Side-chain replacements in a nanobody against a Sinomicrobium Hpt domain-containing protein

Our target is an Hpt domain-containing protein from Sinomicrobium: MPYSLEKLEELSDGDRDFITSVVSVFVEETPADMKELEQAVQTGDFDAIYRHAHKIKPNVDLLGMEETTSLIRVLETKAKEHTDISGIKGMYAEVKEQIREVITELKTDFAL

Our starting nanobody, numbered sequentially rather than by an antibody scheme, is: EVKLVESGGGLVQPGGSLRLSCAASGGSFSLSKFGWYRQTPGKQRDLVADIDTDGDTKYGDSVKGRFTISRDNTKNTVYLQMNSLKPEDTAVYYCARGISGFFFSRDLAYYYWGQGTQVTVSS

Computed backbone of the complex, before any changes:
């Protein structure tokens, strides 16, 4: 599974209204957050890259996206250090594809 | 079931102190952020203080230096120490529980709420 609800279930004792609300907001809001991150990556604005990656990181972690979380953590660290824009671009491309896949699955699984 | 129960409210004279407690049950306390809000009749709830999973705190301007939020992960309890109380602090105080770092949107920042405890500051 490209995502896991385990953490959301732990936070809420399996409250389905809560879980559905979180998933719905993730699906609705994350594309805009990714667009901001993409724009920052394209312009090489390290401070903006850091801010947007930092915002997205806990959201993907909450959905059990461990590889995506690890990629964002490394990308965030490089942006904080103002280094390796080529590496950042590569990791961003992987993050973008993984998030796109999860959003597709969430839309199917939650009838969104 | 996730539940929040506030206690420690009451009547106090100006300049006095109170300590509010919020007992949290259900769910993972350590993965949650918590906040105290207050509300007077006819107004929206105002942020008093919040504390994230790392212990970082934020305060409303009118309470900075007088109020302290804290959390005890072993007792699953959040506290609000209120010192130098003023008549304008009179309100119902609500404990709220949410998710750190997720949804900077106000709609889901705090998803679970207690029923509130009355604080009255009057001479």
């Amino acid at each position: 599974m490209p995502y896991s609800l385990e953490k959301l279930e732990e936070l809420s004792d399996g409250d389905r209204d809560f879980i559905t609300s979180v998933v719905s907001v993730f699906v609705e809001e994350t594309p805009a957050d990714m667009k901001e991150l993409e724009q920052a990556v394209q312009t090489g604005d390290f401070d903006a890259i850091y801010r947007h990656a930092h915002k997205i990181k806990p959201n993907v972690d909450l959905l059990g996206m461990e590889e995506t979380t690890s990629l964002i953590r490394v990308l965030e660290t490089k942006a904080k250090e103002h280094t390796d824009i080529s590496g950042i671009k590569g990791m961003y491309a992987e993050v973008k594809e993984q998030i796109r896949e999860v959003i597709t699955e969430l839309k199917t699984d939650f009838a969104l | 079931e996730v539940k929040l129960v506030e206690s420690g409210g009451g009547l106090v004279q100006p300049g006095g102190s109170l300590r509010l407690s919020c007992a949290a049950s259900g769910g993972s306390f350590s993965l949650s952020k918590f906040g105290w809000y207050r509300q007077t009749p006819g107004k929206q709830r105002d942020l008093v203080a919040d504390i994230d999973t790392d212990g970082d705190t934020k305060y409303g301007d009118s309470v900075k230096g007088r109020f302290t939020i804290s959390r005890d992960n072993t007792k699953n309890t959040v506290y609000l120490q209120m010192n130098s109380l003023k008549p304008e602090d009179t309100a119902v105080y609500y404990c709220a529980r949410g998710i750190s770092g997720f949804f900077f949107s106000r709609d889901l920042a705090y998803y679970y709420w207690g029923q509130g405890t009355q604080v009255t500051v009057s001479s």

Every structure and outcome here is a computed prediction, and none has been checked by experiment.

We begin with two replacements in the binder's CDR3 loop, p.Ile99Val and p.Tyr111His. Ile99 touches target Phe18 and Leu62, while Tyr111 rests on Phe18 and hydrogen-bonds to its backbone. According to the prediction, the pair makes the binder worse at holding the target, so the start remains our parent sequence. Val99 keeps its neighbours and adds target Leu11, but the shorter His111 loses the hydrogen bond, a possible source of the cost.

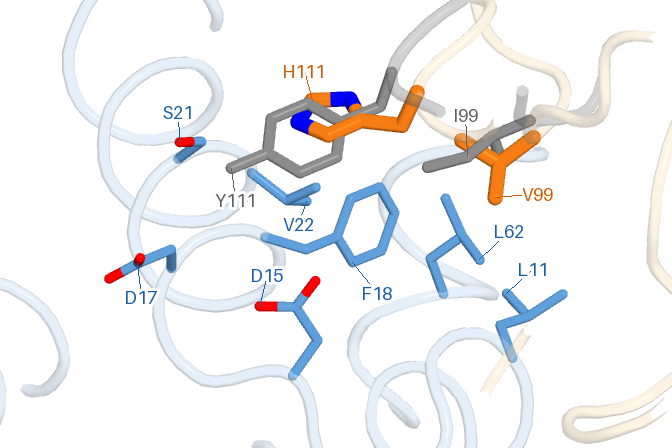
Here are p.Ile99Val and p.Tyr111His near target Leu11, Phe18 and Leu62, with old side chains gray, new ones orange and target residues blue. These views use one predicted model apiece and draw its polar contacts as dashes; only those that persist from model to model count as bonds in the text.

The next mutant pairs p.Ile99Val with p.Ser28Arg in CDR1, where serine touches target Glu10 and shares a backbone hydrogen bond with it. The computed outcome is a more stable complex, and this becomes the parent sequence. Arg28 preserves those contacts, and Val99 again reaches target Leu11. A positive charge beside Glu10 plausibly helps, though we cannot separate the two replacements.

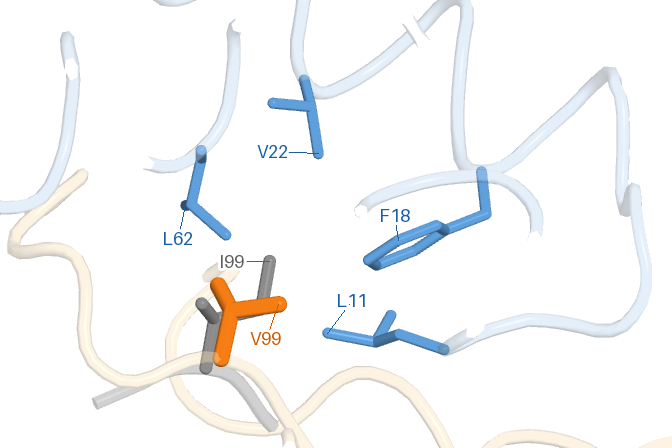
We see p.Ile99Val among target Leu11, Phe18, Val22 and Leu62.

Now take p.Lys33Arg in CDR1 and p.Ala109Arg in CDR3, at positions with no lasting target contact. This mutant is predicted to bind more favorably than the parent sequence, and we carry both forward. Neither arginine settles against the target, so the contacts do not explain the gain.

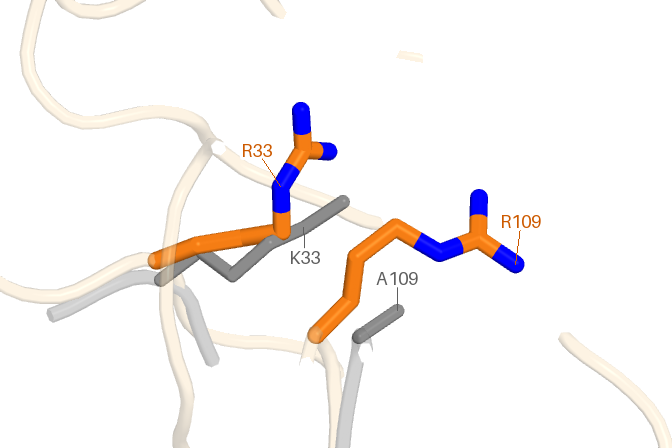
These are p.Lys33Arg and p.Ala109Arg, with no target residue near enough to draw.

Next come p.Arg28Ile and p.Phe103Ile. Binder Arg28 by now forms a salt bridge with target Glu10, and Phe103 in CDR3 lies against target Val25, Phe26, Glu29 and Asn59. The prediction makes this mutant far worse at holding the target, and we drop it. It cannot be placed reliably, so we can only suspect the loss of the charge, the aromatic ring or both.

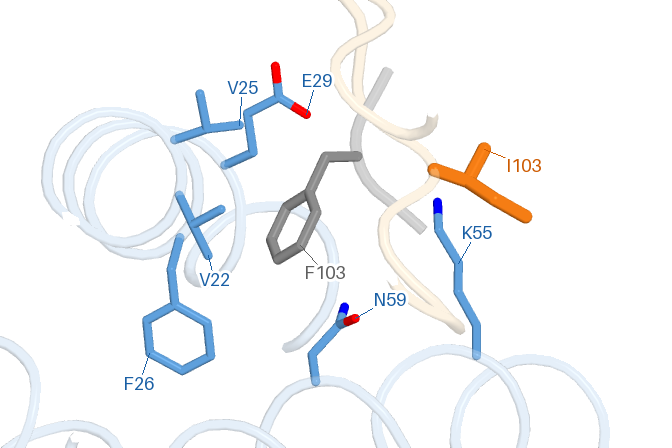
The site of p.Phe103Ile appears with target Val25, Phe26, Glu29 and Asn59.

With p.Arg106Trp, we change a CDR3 arginine that hydrogen-bonds to target Ser21 and touches Val25. The modelled outcome is a destabilized complex, so the parent sequence stands. Tryptophan finds no steady partner, binder Ser105 loses its hydrogen bond to target Glu29, and binder Phe104 trades target Lys55 for Glu29. The bulky ring may be disturbing its neighbours in the loop.

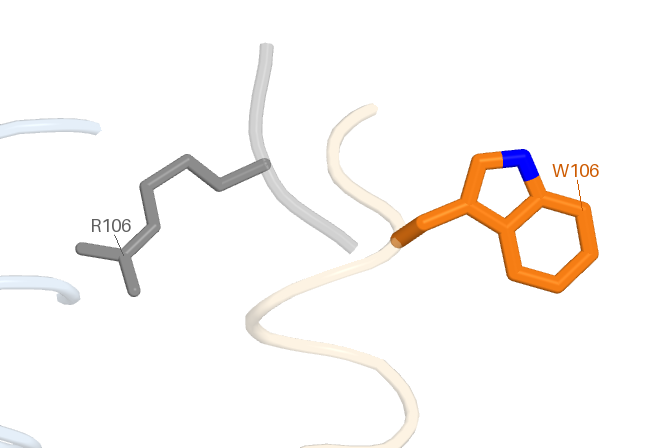
For p.Arg106Trp, the old binder is laid onto the new pose, with no target residue in range.

Consider p.Tyr112Ile, at a CDR3 tyrosine that hydrogen-bonds to target Asp15 and leans on Phe18. The mutant is predicted to bind far less favorably than the parent sequence and is set aside. No trustworthy arrangement emerges, but isoleucine offers neither a polar group nor a flat ring, and this site may need at least one.

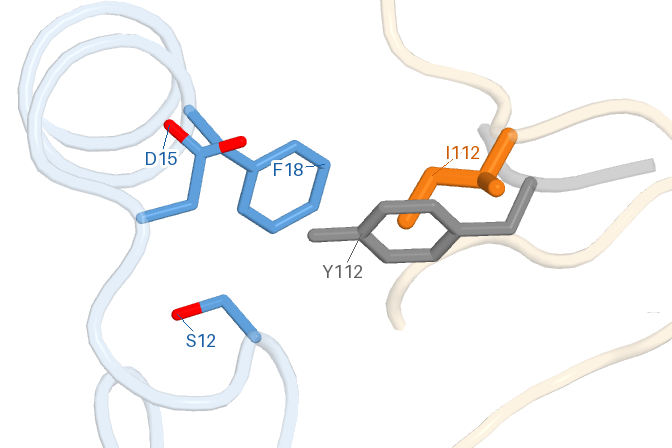
The site of p.Tyr112Ile appears with target Ser12, Asp15 and Phe18.

We turn to p.Gly27Ala with p.Arg106Lys. The backbone of Gly27, in CDR1, hydrogen-bonds to target Asp13, while Arg106 meets target Ser21 and Val25. The pair is predicted to make the binder far worse at holding the target, and neither stays. Ala27 trades Asp13 for target Leu11, Lys106 keeps only Val25, and backbone bonds from CDR3 to target Asn59 and Glu29 also disappear. Glycine may permit a backbone shape that reaches Asp13, although either replacement could contribute.

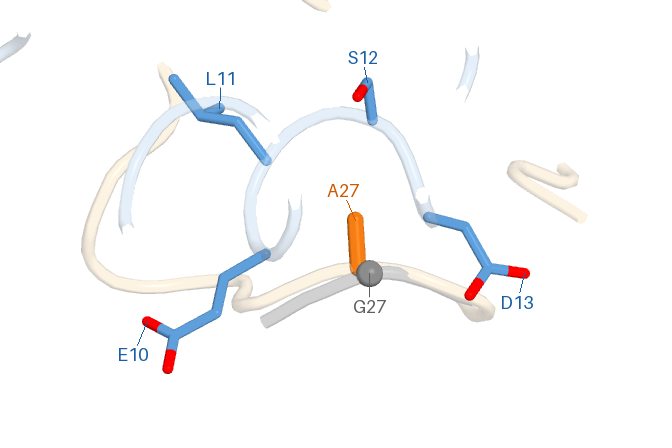
We see p.Gly27Ala beside target Glu10, Leu11, Ser12 and Asp13.

What about p.Arg106His alone, at that same arginine beside target Ser21 and Val25? It destabilizes the computed complex, so we keep the parent sequence. Histidine retains Val25 without the Ser21 hydrogen bond, and apparently offers nothing in exchange.

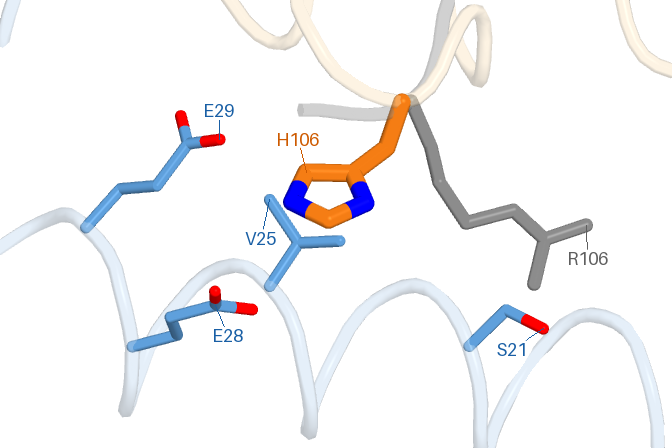
Here is p.Arg106His near target Ser21, Val25, Glu28 and Glu29.

The replacement p.Arg106Pro again removes the arginine that meets target Ser21 and Val25. This mutant is predicted to bind more favorably than the parent sequence and takes its place. Proline makes no steady contact itself, but binder Phe102 gains target Val22, Val25 and Phe26, as binder Phe103 leaves the latter two and Val99 leaves target Leu11. Proline restricts the backbone, and probably favors a loop shape that seats Phe102 on this hydrophobic patch.

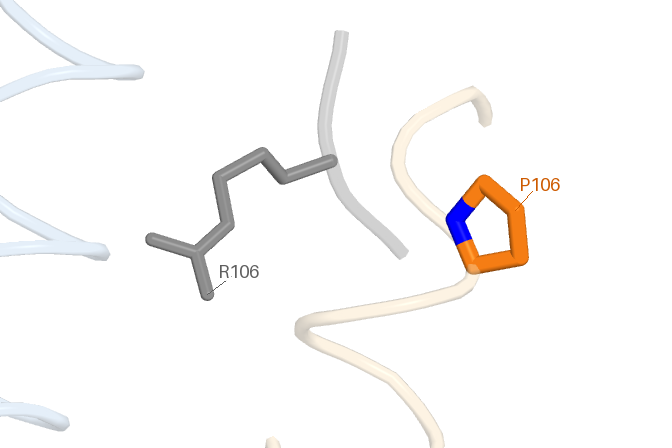
For p.Arg106Pro, the old binder is laid onto the new pose, with no target residue in range.

Now we combine p.Arg28Ser and p.Tyr111His, where arginine pairs with target Glu10 and tyrosine rests on target Phe18. According to the prediction, the binder becomes far worse at holding the target, so we discard both. The salt bridge goes, and binder Phe103 leaves target His54, though Ser28 keeps the backbone bond and His111 still touches Phe18. Histidine may be a poorer partner for that hydrophobic ring, but its effect is not isolated.

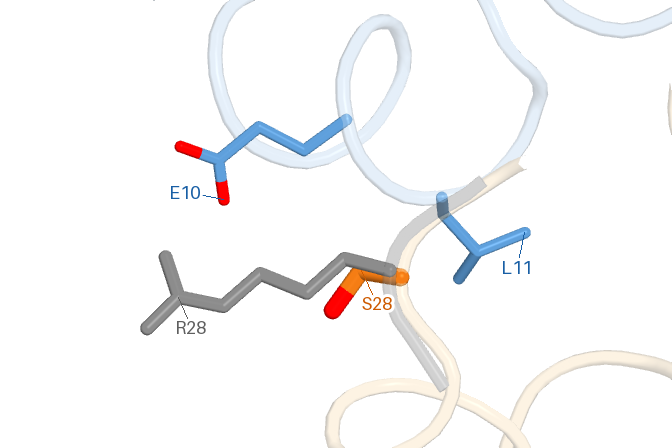
We see p.Arg28Ser beside target Glu10 and Leu11.

Our next mutant carries p.Leu31Ala and p.Tyr112Trp. Leu31 in CDR1 touches target Lys7 and Leu11, and Tyr112 hydrogen-bonds to target Asp15. The computed stability is about unchanged, and the parent sequence stays. Ala31 only grazes Leu11, while Trp112 exchanges the hydrogen bond for contact with target Leu11, Ser12 and Phe18, and binder Tyr111 regains its bond to Phe18. The larger ring may make up for the smaller alanine.

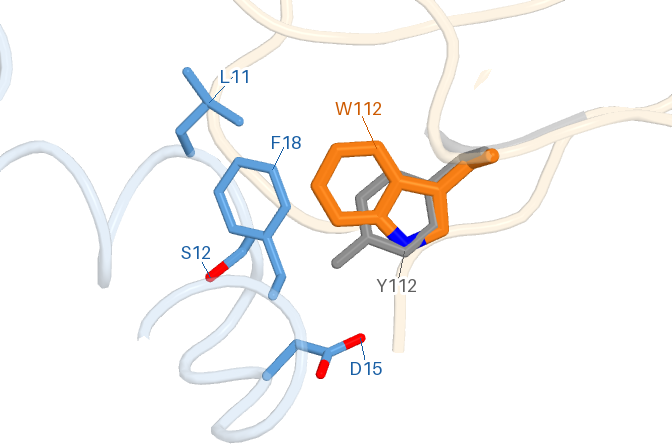
Here is p.Tyr112Trp among target Leu11, Ser12, Asp15 and Phe18.

With p.Phe102Gly, we change the residue lying against target Val22, Val25, Phe26, Asn59 and Leu62. The mutant is expected to bind far less favorably than the parent sequence, and we drop it. Only the backbone hydrogen bond to Asn59 survives at this position. Binder Phe103 moves onto Val22 and Val25, abandoning target His54, Lys55 and Pro58, which suggests that one ring cannot cover both patches.

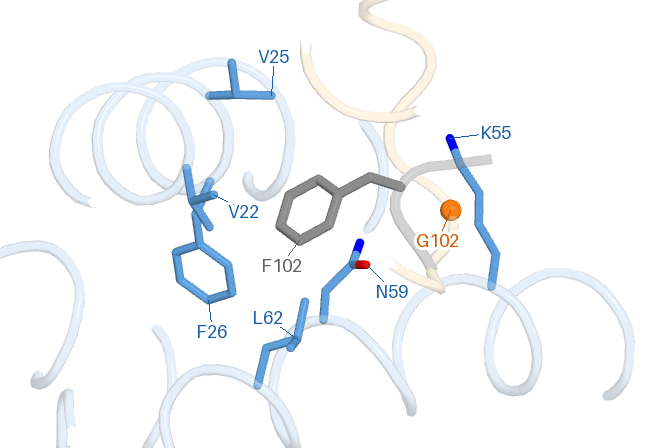
We see p.Phe102Gly with target Val22, Val25, Phe26, Asn59 and Leu62.

Next are p.Arg28Tyr and p.Leu108Gln. Arg28 pairs with target Glu10, and Leu108 in CDR3 covers target Ser21, Val22 and Val25. The prediction has this binder holding the target far worse, so it goes no further. We have no dependable structure to inspect, but polar glutamine would suit the valines poorly, and tyrosine cannot form the salt bridge.

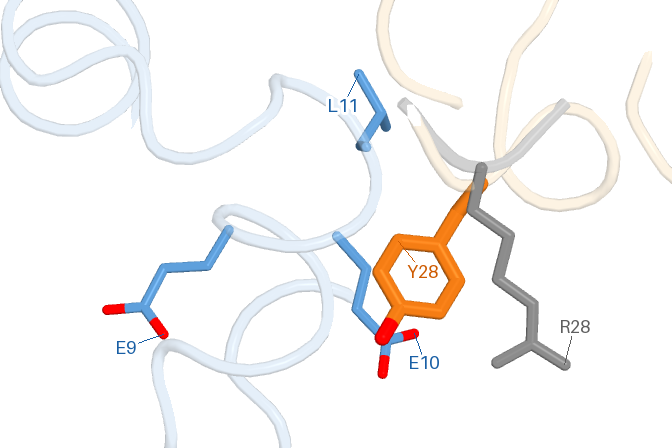
The p.Arg28Tyr mutant is laid onto the earlier pose, near target Glu9, Glu10 and Leu11.

Take p.Arg28Ser with p.Phe104Gly, changing the partner of target Glu10 and a CDR3 ring that touches target Lys55. The modelled complex is about as stable as before, so the parent sequence stands. Ser28 keeps the backbone bond without the salt bridge, Gly104 has no lasting contact, and binder Phe103 leaves target His54. Neither side chain seems essential, which points to His111 as the likelier cost when it accompanies Ser28.

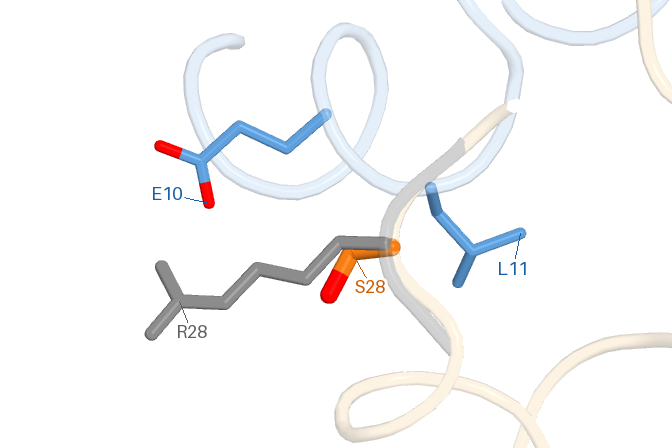
Here is p.Arg28Ser next to target Glu10 and Leu11.

We meet p.Arg28Tyr again, at the partner of target Glu10, now with p.Gly98Asp, at a CDR3 glycine that just brushes target Leu11. This mutant is predicted to bind far less favorably than the parent sequence, and we keep neither. The binder shifts: Tyr28 hydrogen-bonds to target Glu6, Asp98 has no steady partner, and binder Glu1, Val2 and Gly27 release target Ser12 and Asp13. Either the new ring or the new charge could drive that movement.

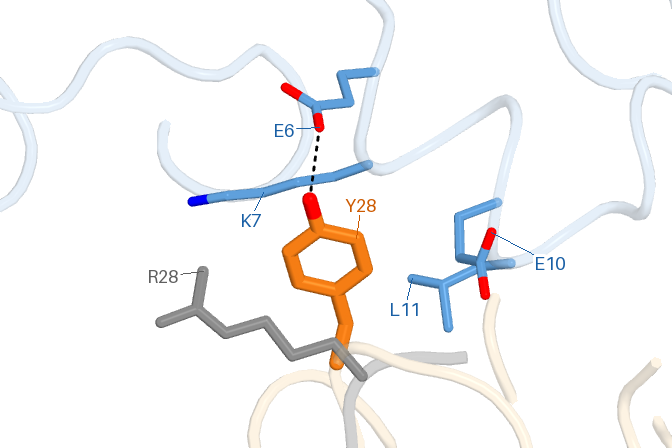
For p.Arg28Tyr, the old binder is laid onto the new pose, near target Glu6, Lys7, Glu10 and Leu11.

Now consider p.Gly27Leu with p.Phe103Leu. Gly27 bonds to target Asp13, and Phe103 rests on target His54, Lys55 and Pro58. According to the prediction, the binder becomes far worse at holding the target, so both go. Leu27 leaves Asp13 and takes over binder Arg28's backbone bond to target Glu10, while Leu103 settles on nothing. A displaced CDR1, the missing ring or both may be responsible.

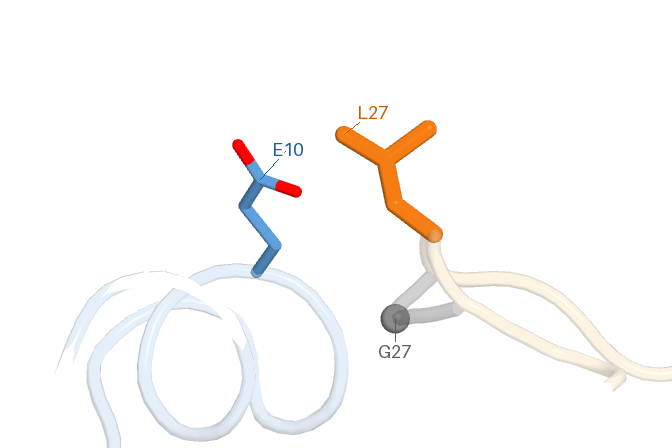
For p.Gly27Leu, the old binder is laid onto the new pose, beside target Glu10.

We then pair p.Phe104Tyr, at the ring touching target Lys55, with p.Leu108Val, over target Ser21, Val22 and Val25. The computed outcome is a less stable complex, and the parent sequence remains. Val108 keeps its neighbours and Tyr104 adds target Glu29, but binder Phe102 trades target Val22, Val25 and Phe26 for Lys55 and Pro58. Leaving that hydrophobic patch probably outweighs the new contacts.

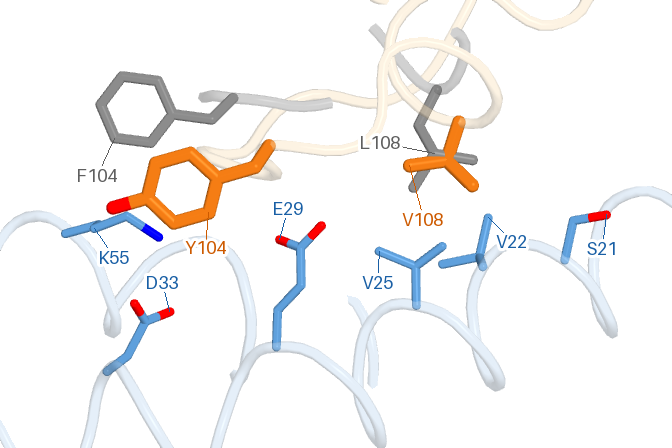
These are p.Leu108Val and p.Phe104Tyr near target Ser21, Val22, Val25, Glu29 and Lys55.

Our best design, predicted to be far better than the start, carries p.Ser28Arg, p.Lys33Arg, p.Ile99Val, p.Arg106Pro and p.Ala109Arg: EVKLVESGGGLVQPGGSLRLSCAASGGRFSLSRFGWYRQTPGKQRDLVADIDTDGDTKYGDSVKGRFTISRDNTKNTVYLQMNSLKPEDTAVYYCARGVSGFFFSPDLRYYYWGQGTQVTVSS

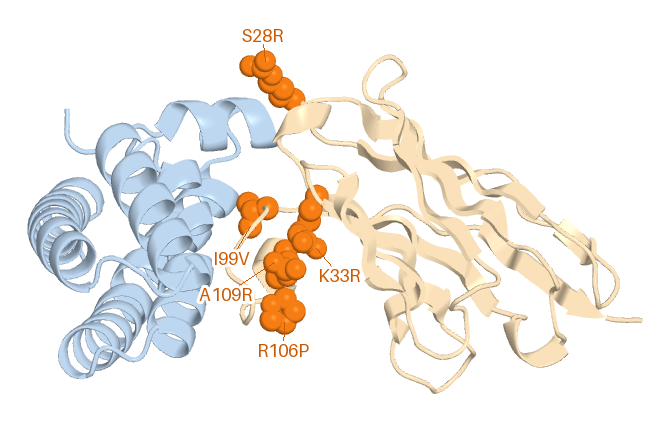
The whole final complex shows the target in pale blue, the binder in pale orange and the changed side chains as orange spheres.

So what does this target want? The predictions favor a hydrophobic CDR3, with binder Phe102 on target Val22, Val25, Phe26 and Leu62, and Pro106 probably shaping the loop. They favor an aromatic ring at binder position 112 and, on the evidence of paired replacements, Phe103, Leu108, Val99 and Tyr111, the last two against target Phe18. In CDR1, they favor Gly27 beside target Asp13, with arginine or possibly serine at 28 facing target Glu10. Binder Arg33 and Arg109 help as a pair, for reasons we cannot see. The predictions steer us away from stripping the rings at 102, 103 or 112, from enlarging Gly27, and from histidine at 111 or tryptophan or histidine at 106.